Tuning a nanobody against a bacterial SDR family oxidoreductase

The target is a bacterial oxidoreductase of the SDR family: MKNNKTALITGCTSGIGKALSVKFAQEGYNLILVARNEDKLKELSNHLSQAFHIKSVFIAYALEKPEAAEYVFRRVQELDLKIAVLVNNAGFNEFGSFIKTSREKEHDMMHLHMFFVTDMMKLFLPSMLDNKQGKILNIGSTGSYISCPYDAVYAATKSYILSVSKGINAELKGTGVTITTLCPGSTKTEFAAKAGMEDTLLFKLFVMSPERVADIAYKALMKRKTAVVAGIYNKILVMSSYILPNRFVDYISKVMLGNQR

The starting binder is this nanobody: EVQLVESGGGLVQAGGSLRLSCVASGIFSNLDSAAWYRQPPGNERDWVATIWLRSPTYADSVKGRFTVSRDNAKNTLYLQMNSLEPEDTATYYCWDISEDIWGQGTLVTVSS

The predicted pose of the binder on its target:
Amino acid sequence: MKNNKTALITGCTSGIGKALSVKFAQEGYNLILVARNEDKLKELSNHLSQAFHIKSVFIAYALEKPEAAEYVFRRVQELDLKIAVLVNNAGFNEFGSFIKTSREKEHDMMHLHMFFVTDMMKLFLPSMLDNKQGKILNIGSTGSYISCPYDAVYAATKSYILSVSKGINAELKGTGVTITTLCPGSTKTEFAAKAGMEDTLLFKLFVMSPERVADIAYKALMKRKTAVVAGIYNKILVMSSYILPNRFVDYISKVMLGNQR
Amino acid sequence: EVQLVESGGGLVQAGGSLRLSCVASGIFSNLDSAAWYRQPPGNERDWVATIWLRSPTYADSVKGRFTVSRDNAKNTLYLQMNSLEPEDTATYYCWDISEDIWGQGTLVTVSS
Repeated sequence: MKNNKTALITGCTSGIGKALSVKFAQEGYNLILVARNEDKLKELSNHLSQAFHIKSVFIAYALEKPEAAEYVFRRVQELDLKIAVLVNNAGFNEFGSFIKTSREKEHDMMHLHMFFVTDMMKLFLPSMLDNKQGKILNIGSTGSYISCPYDAVYAATKSYILSVSKGINAELKGTGVTITTLCPGSTKTEFAAKAGMEDTLLFKLFVMSPERVADIAYKALMKRKTAVVAGIYNKILVMSSYILPNRFVDYISKVMLGNQR
Repeated sequence: EVQLVESGGGLVQAGGSLRLSCVASGIFSNLDSAAWYRQPPGNERDWVATIWLRSPTYADSVKGRFTVSRDNAKNTLYLQMNSLEPEDTATYYCWDISEDIWGQGTLVTVSS
């Protein structure tokens, strides 16, 4: 029998990761909060400990660095904690015309979304398998399914996350360990930064608060779902992309995103 | 851009009641995860209550006396404070957790 329920959450100081941290705390999980900003980590950790009567610690580190997954793993071992839940949410977006976006930032994004996430699973899965218990939540995107002009590299890295997660999860059948990929559409924080659709009914129908996304993600994870698109309208959008010609999907995406660099 | 504005503070006799409001402005603010803190004179900020979607949690010192609620249509968070005691005297702050934004505060003074 496990003595502790501990969730490790990356990218926890903003957006969906922050909302997930609150959600897991509300559900009684102790937390290991991982992000870059130590001051924000301390503030969030203190709040969640007080508000939900859970233990919270944090690890401040730049996760796009090549050694980041090993660093985090070592710090968790020093804490002598077994992780019941691993949440791979850390990420960022280099949005803009492909010929103008930064190669350096795109490489950082690929390291963070692909290498770091893969390494975290590689390092944490053995312990979960030994315990015959564990849950991994990876944050994908509707861009995992749909081409995204001005977001081509980002969408490709999110396709990687979905694909690798499904493959590993299939290997884990019957082990007591599962990997769930939650694919949100635009959230308040992501689309607000991109701006250009705030006043439309479509924006209100497709954009979800990080808290609603977190609630859906948590439920999907507890039900051990393989992959879930967050929100009924986003599900319809993804399903429509399989029926409509690629030119039409690309045109709509370009129009919806084209007011951004 | 989100701004939070608290109101409803003032002077009240011990045993009385006040209702504080925190109005969030901005297209994207919804106060789905938010908290009330208070800062007594000469002291550090203390946590009062938190709301996650529709689920509130309270500090032991205010349980049973304070109630948090939210009006989604008005994008407003409320703190209903009953059975006030002189120890409740503080500047009360609203925190939008997801946007990481604090209001300017509203002063509550409870006289004996």

Residues are numbered sequentially along each chain, not by an antibody scheme. All structures and binding effects here come from computation rather than measurement.

The nanobody sits against a largely helical surface. In CDR1, F28 rests on target K188, A192, E198 and F203, while D32 and S33 hydrogen-bond to target S209 and E211. In CDR2, W52 lies against target A19, V22, K23, Q26, E211 and A214. Binder Y37, T50, W95 and I97 gather around target H47, and CDR3 also reaches target K18, E43 and E211.

Each design mutates the template, meaning the best binder so far, and is compared with it. The starting design is the first template.

1. Problem: Would W52F with E99D hurt the binder's grip on the target? Solution: No, it is predicted to improve it. In CDR2, the smaller ring keeps most of tryptophan's packing but gives up target A214 and the hydrogen bond to Q26. In CDR3, E99 grazes target K188, whereas D99 has no lasting partner. Binder S33 also loses its hydrogen bond to target E211. These contacts do not explain the gain, but both mutations enter the template.

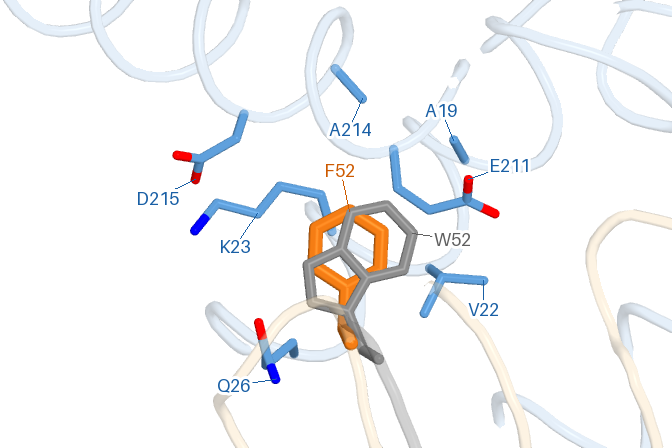
W52F beside target A19, V22, K23, Q26 and E211, with the old side chain gray, the new one orange and target residues blue. Here and below, any dashes link polar atoms that lie close in one sampled model; the text goes by what most predictions agree on, which may be fewer bonds.

2. Problem: Does L31G make this a better or a worse binder? Solution: Neither; predicted binding stays comparable. This CDR1 leucine has no stable target contact, and glycine only brushes target E211, so the side chain probably contributes little. The template is unchanged.

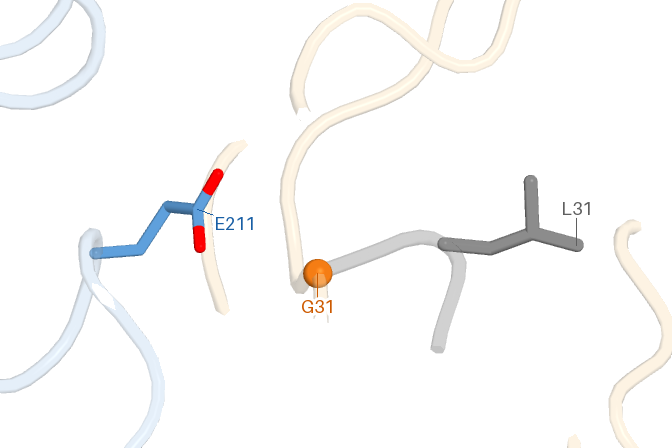
L31G near target E211, with the old binder laid onto the new pose.

3. Problem: How does S33R change binding to the target? Solution: It sharply erodes predicted binding. The CDR1 serine sits against target E211, while the arginine variant cannot be placed reliably. A positive charge beside a glutamate looks attractive, but there may be no room for so long a side chain. S33 stays.

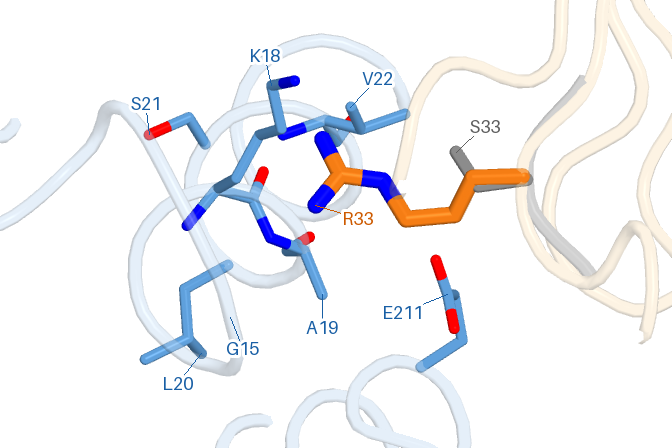
S33R laid onto the earlier pose, near target K18, A19, V22 and E211.

4. Problem: Does T57Y with W95H reduce the binder's affinity? Solution: Yes, the computed affinity falls. In CDR2, Y57 keeps threonine's packing on target F52 and adds a hydrogen bond to target Q26. In CDR3, W95 covers target E43 and H47, but histidine merely grazes K18. Binder Y37 also loses target H47. Thinner cover around H47 may outweigh the new bond, though the mutations are not separated. Neither is kept.

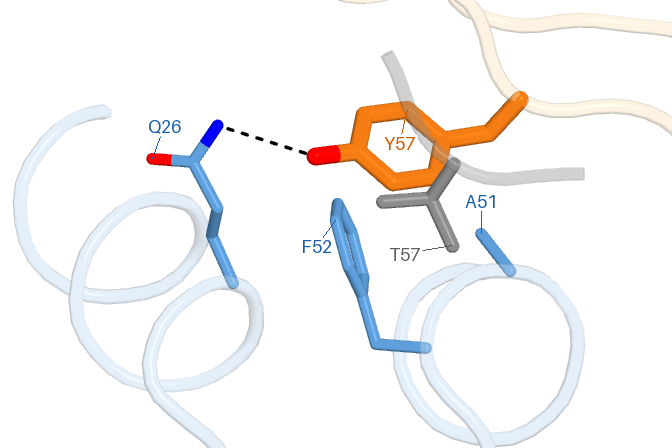
T57Y beside target Q26, A51 and F52.

5. Problem: Would N30L with S33K hurt the binder's grip? Solution: Yes, it is expected to weaken binding greatly. In the template, CDR1's N30 lightly touches target S209 and E211, and S33 rests on E211. The variant has no dependable pose. Lysine may crowd the site as arginine seems to, though N30L could contribute. Both are dropped.

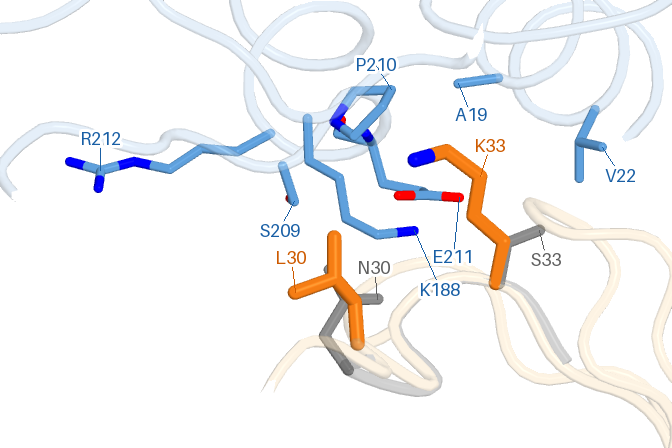
S33K and N30L laid onto the earlier pose, near target V22, S209 and E211.

6. Problem: Is the binder better or worse with F52R and T57I? Solution: Far worse, by prediction. Binder F52 lies on target A19, V22, K23, Q26 and E211, and T57 touches the target's own F52. After these CDR2 mutations, no convincing pose emerges. Arginine plausibly suits a partly nonpolar patch beside a lysine poorly, but isoleucine's share is unknown. The template stands.

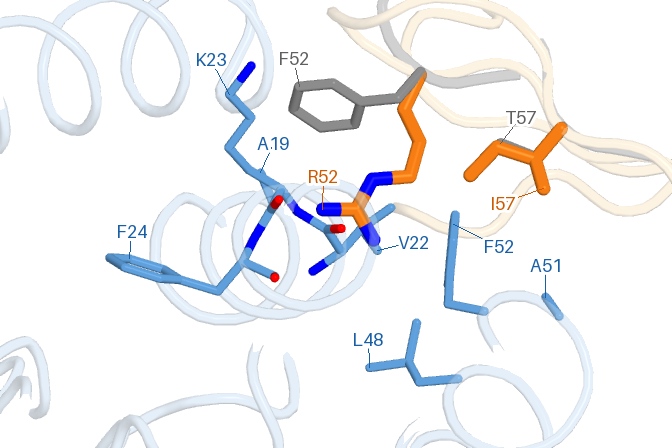
F52R and T57I laid onto the earlier pose, near target V22, K23, A51 and F52.

7. Problem: What does S55K do to binding? Solution: It boosts predicted binding. This CDR2 serine meets target Q26 through a backbone hydrogen bond, whereas lysine packs against that residue. Its long carbon chain may cover Q26 better; no salt bridge appears to account for the gain. K55 joins the template.

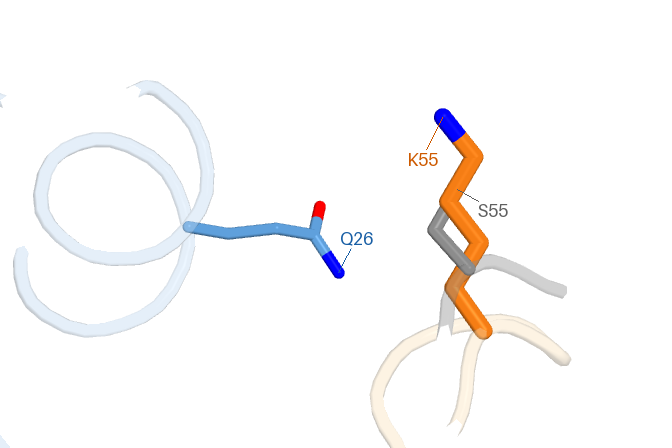
S55K beside target Q26.

8. Problem: Does W95F with D99Y reduce affinity for the target? Solution: Yes, predicted affinity drops steeply. In CDR3, F95 keeps target H47 but loses E43. D99 forms a salt bridge with target K188 in the current template, and neutral tyrosine finds no steady partner. Binder T50 also loses target H47. A new salt bridge from binder D100 to target K18 apparently cannot compensate. Either mutation could be responsible, and both are discarded.

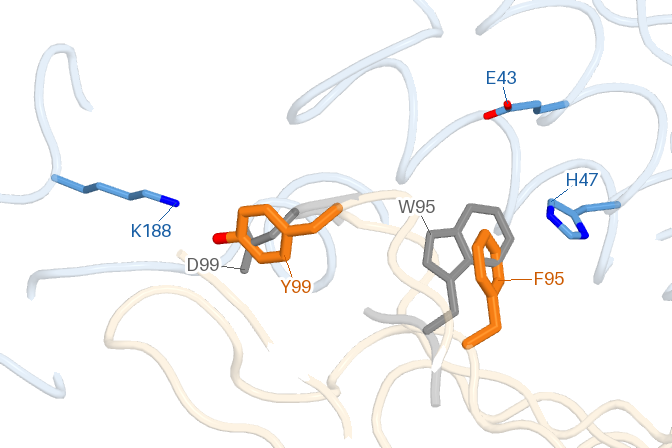
W95F and D99Y with target E43, H47 and K188.

9. Problem: Would F52R with S98W hurt the binder's grip? Solution: Yes, modelled binding is much weaker. The mutations replace the CDR2 ring on target V22 and K23 and the CDR3 serine that hydrogen-bonds to target E211, and the pose becomes uncertain. Both designs carrying R52 fare badly, which casts suspicion on it, but tryptophan may also be too bulky. Neither is kept.

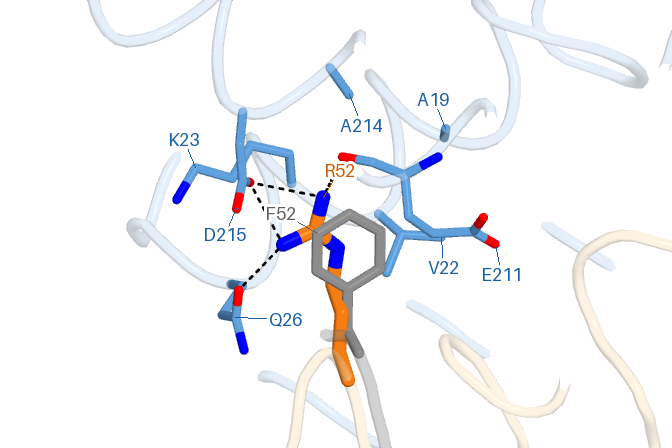
F52R with target A19, V22, K23, Q26 and E211.

10. Problem: Does S98I turn this into a better or a worse binder? Solution: A better binder, as computed. CDR3 trades serine's hydrogen bond to target E211 for packing on target K18, A19, P210 and E211, while binder S33 regains its hydrogen bond to E211. Alanine, proline and the carbon stems of the charged residues probably form a niche that suits a nonpolar side chain. I98 enters the template.

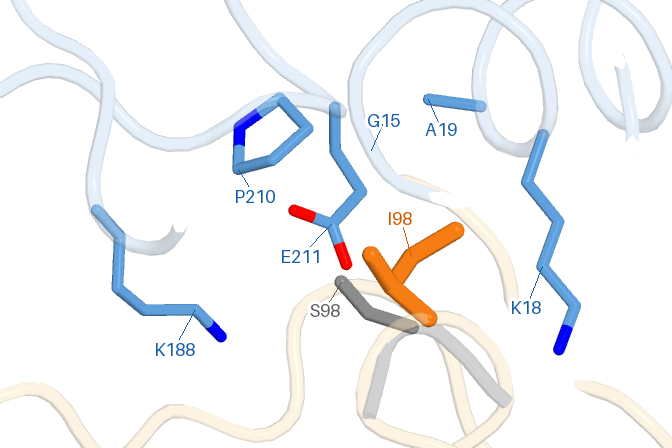
S98I among target K18, A19, P210 and E211.

11. Problem: How does D32K with I98V change binding? Solution: It leaves predicted binding about as is. In CDR1, lysine removes a like-charge pairing with target E211 and gives up the hydrogen bond to S209, while still touching both. In CDR3, valine occupies much the same niche, contacting target G15 instead of K18. Both mutations may be mild, or their effects may cancel. The template keeps D32 and I98.

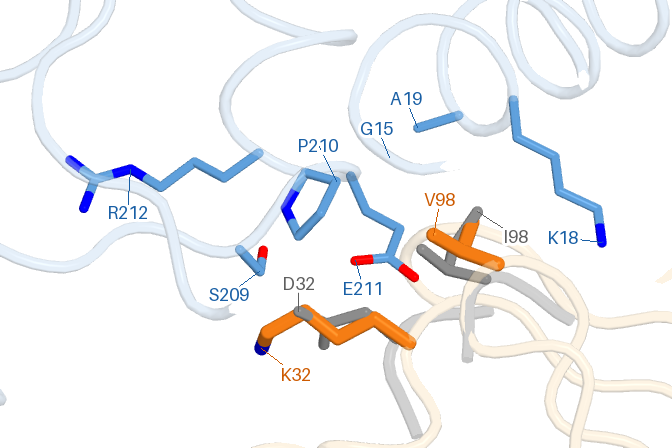
I98V and D32K near target G15, A19, S209, P210 and E211.

12. Problem: Does S33V reduce the binder's affinity? Solution: Yes, the predicted loss is large. Serine now hydrogen-bonds to target E211 through both side chain and backbone. Valine packs on target V22 and E211 but makes neither bond, and binder D32 loses its bond to target S209. Even this modest nonpolar branch seems to disturb CDR1's polar contacts, despite a new bond from binder N30 to E211. Serine remains.

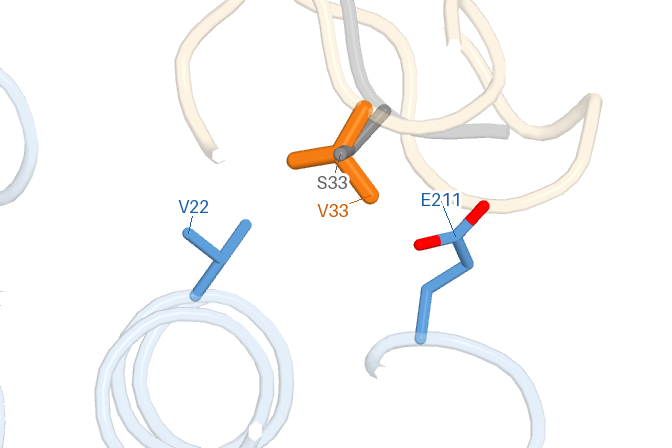
S33V beside target V22 and E211.

13. Problem: Would D96Y with I97G hurt the binder's grip? Solution: Yes, binding is predicted to weaken. In CDR3, Y96 hydrogen-bonds to target E211 where aspartate had no steady contact, and G97 retains the backbone bond to target K18. However, binder F28 loses target F191 and A192, and T50 loses packing on target H47. The bulky ring or flexible glycine may shift the binder's seating. Both are set aside.

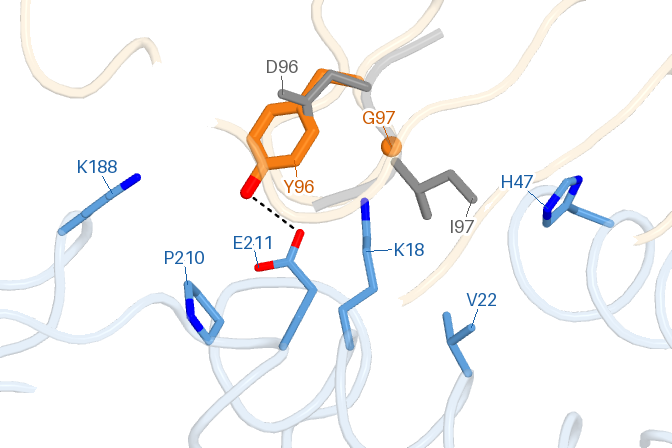
I97G and D96Y near target K18, H47 and E211.

14. Problem: Is the binder better or worse with S33L? Solution: Worse, according to the prediction. Leucine packs on target V22 and E211 and keeps the backbone bond to E211, but lacks serine's hydroxyl. The bonds from binder D32 to target S209 and binder F52 to target Q26 also disappear. The surviving backbone bond may explain why leucine costs less than valine despite being larger. The template keeps S33.

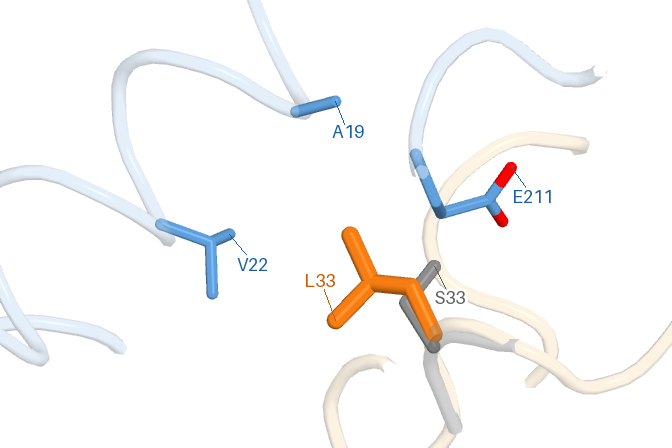
S33L near target A19, V22 and E211.

The best design overall is design 10, carrying W52F, S55K, S98I and E99D. It is predicted to bind far better than the start, with a confidently modelled interface.

Its sequence is: EVQLVESGGGLVQAGGSLRLSCVASGIFSNLDSAAWYRQPPGNERDWVATIFLRKPTYADSVKGRFTVSRDNAKNTLYLQMNSLEPEDTATYYCWDIIDDIWGQGTLVTVSS

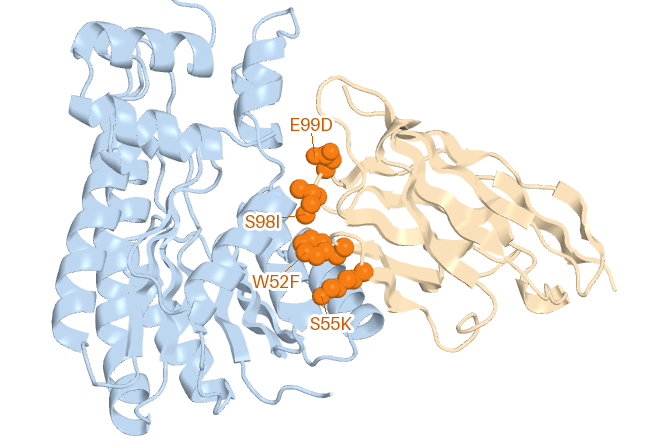
The final complex, with the target pale blue, the binder pale orange and side chains that differ from the start shown as orange spheres.

What does this target want from a binder? Around target E211, the predictions favor a small, hydrogen-bonding serine at binder position 33 and a medium nonpolar residue at 98, reaching target A19 and P210. They favor lysine over serine at 55, against target Q26.

The best model also has an aromatic ring at binder 52 on target V22 and K23, and an aspartate at 99 paired with target K188, although neither is tested alone. Binder F28 covers target F191 and A192, while Y37, T50 and W95 surround target H47. Positions 31 and 32 appear more forgiving.

The predictions argue against longer or nonpolar side chains at 33. With less certainty, because these come in pairs, they disfavor arginine at 52, smaller rings at 95, tyrosine at 99 and D96Y with I97G. An added hydrogen bond or a matching charge is not enough here if the surrounding fit suffers.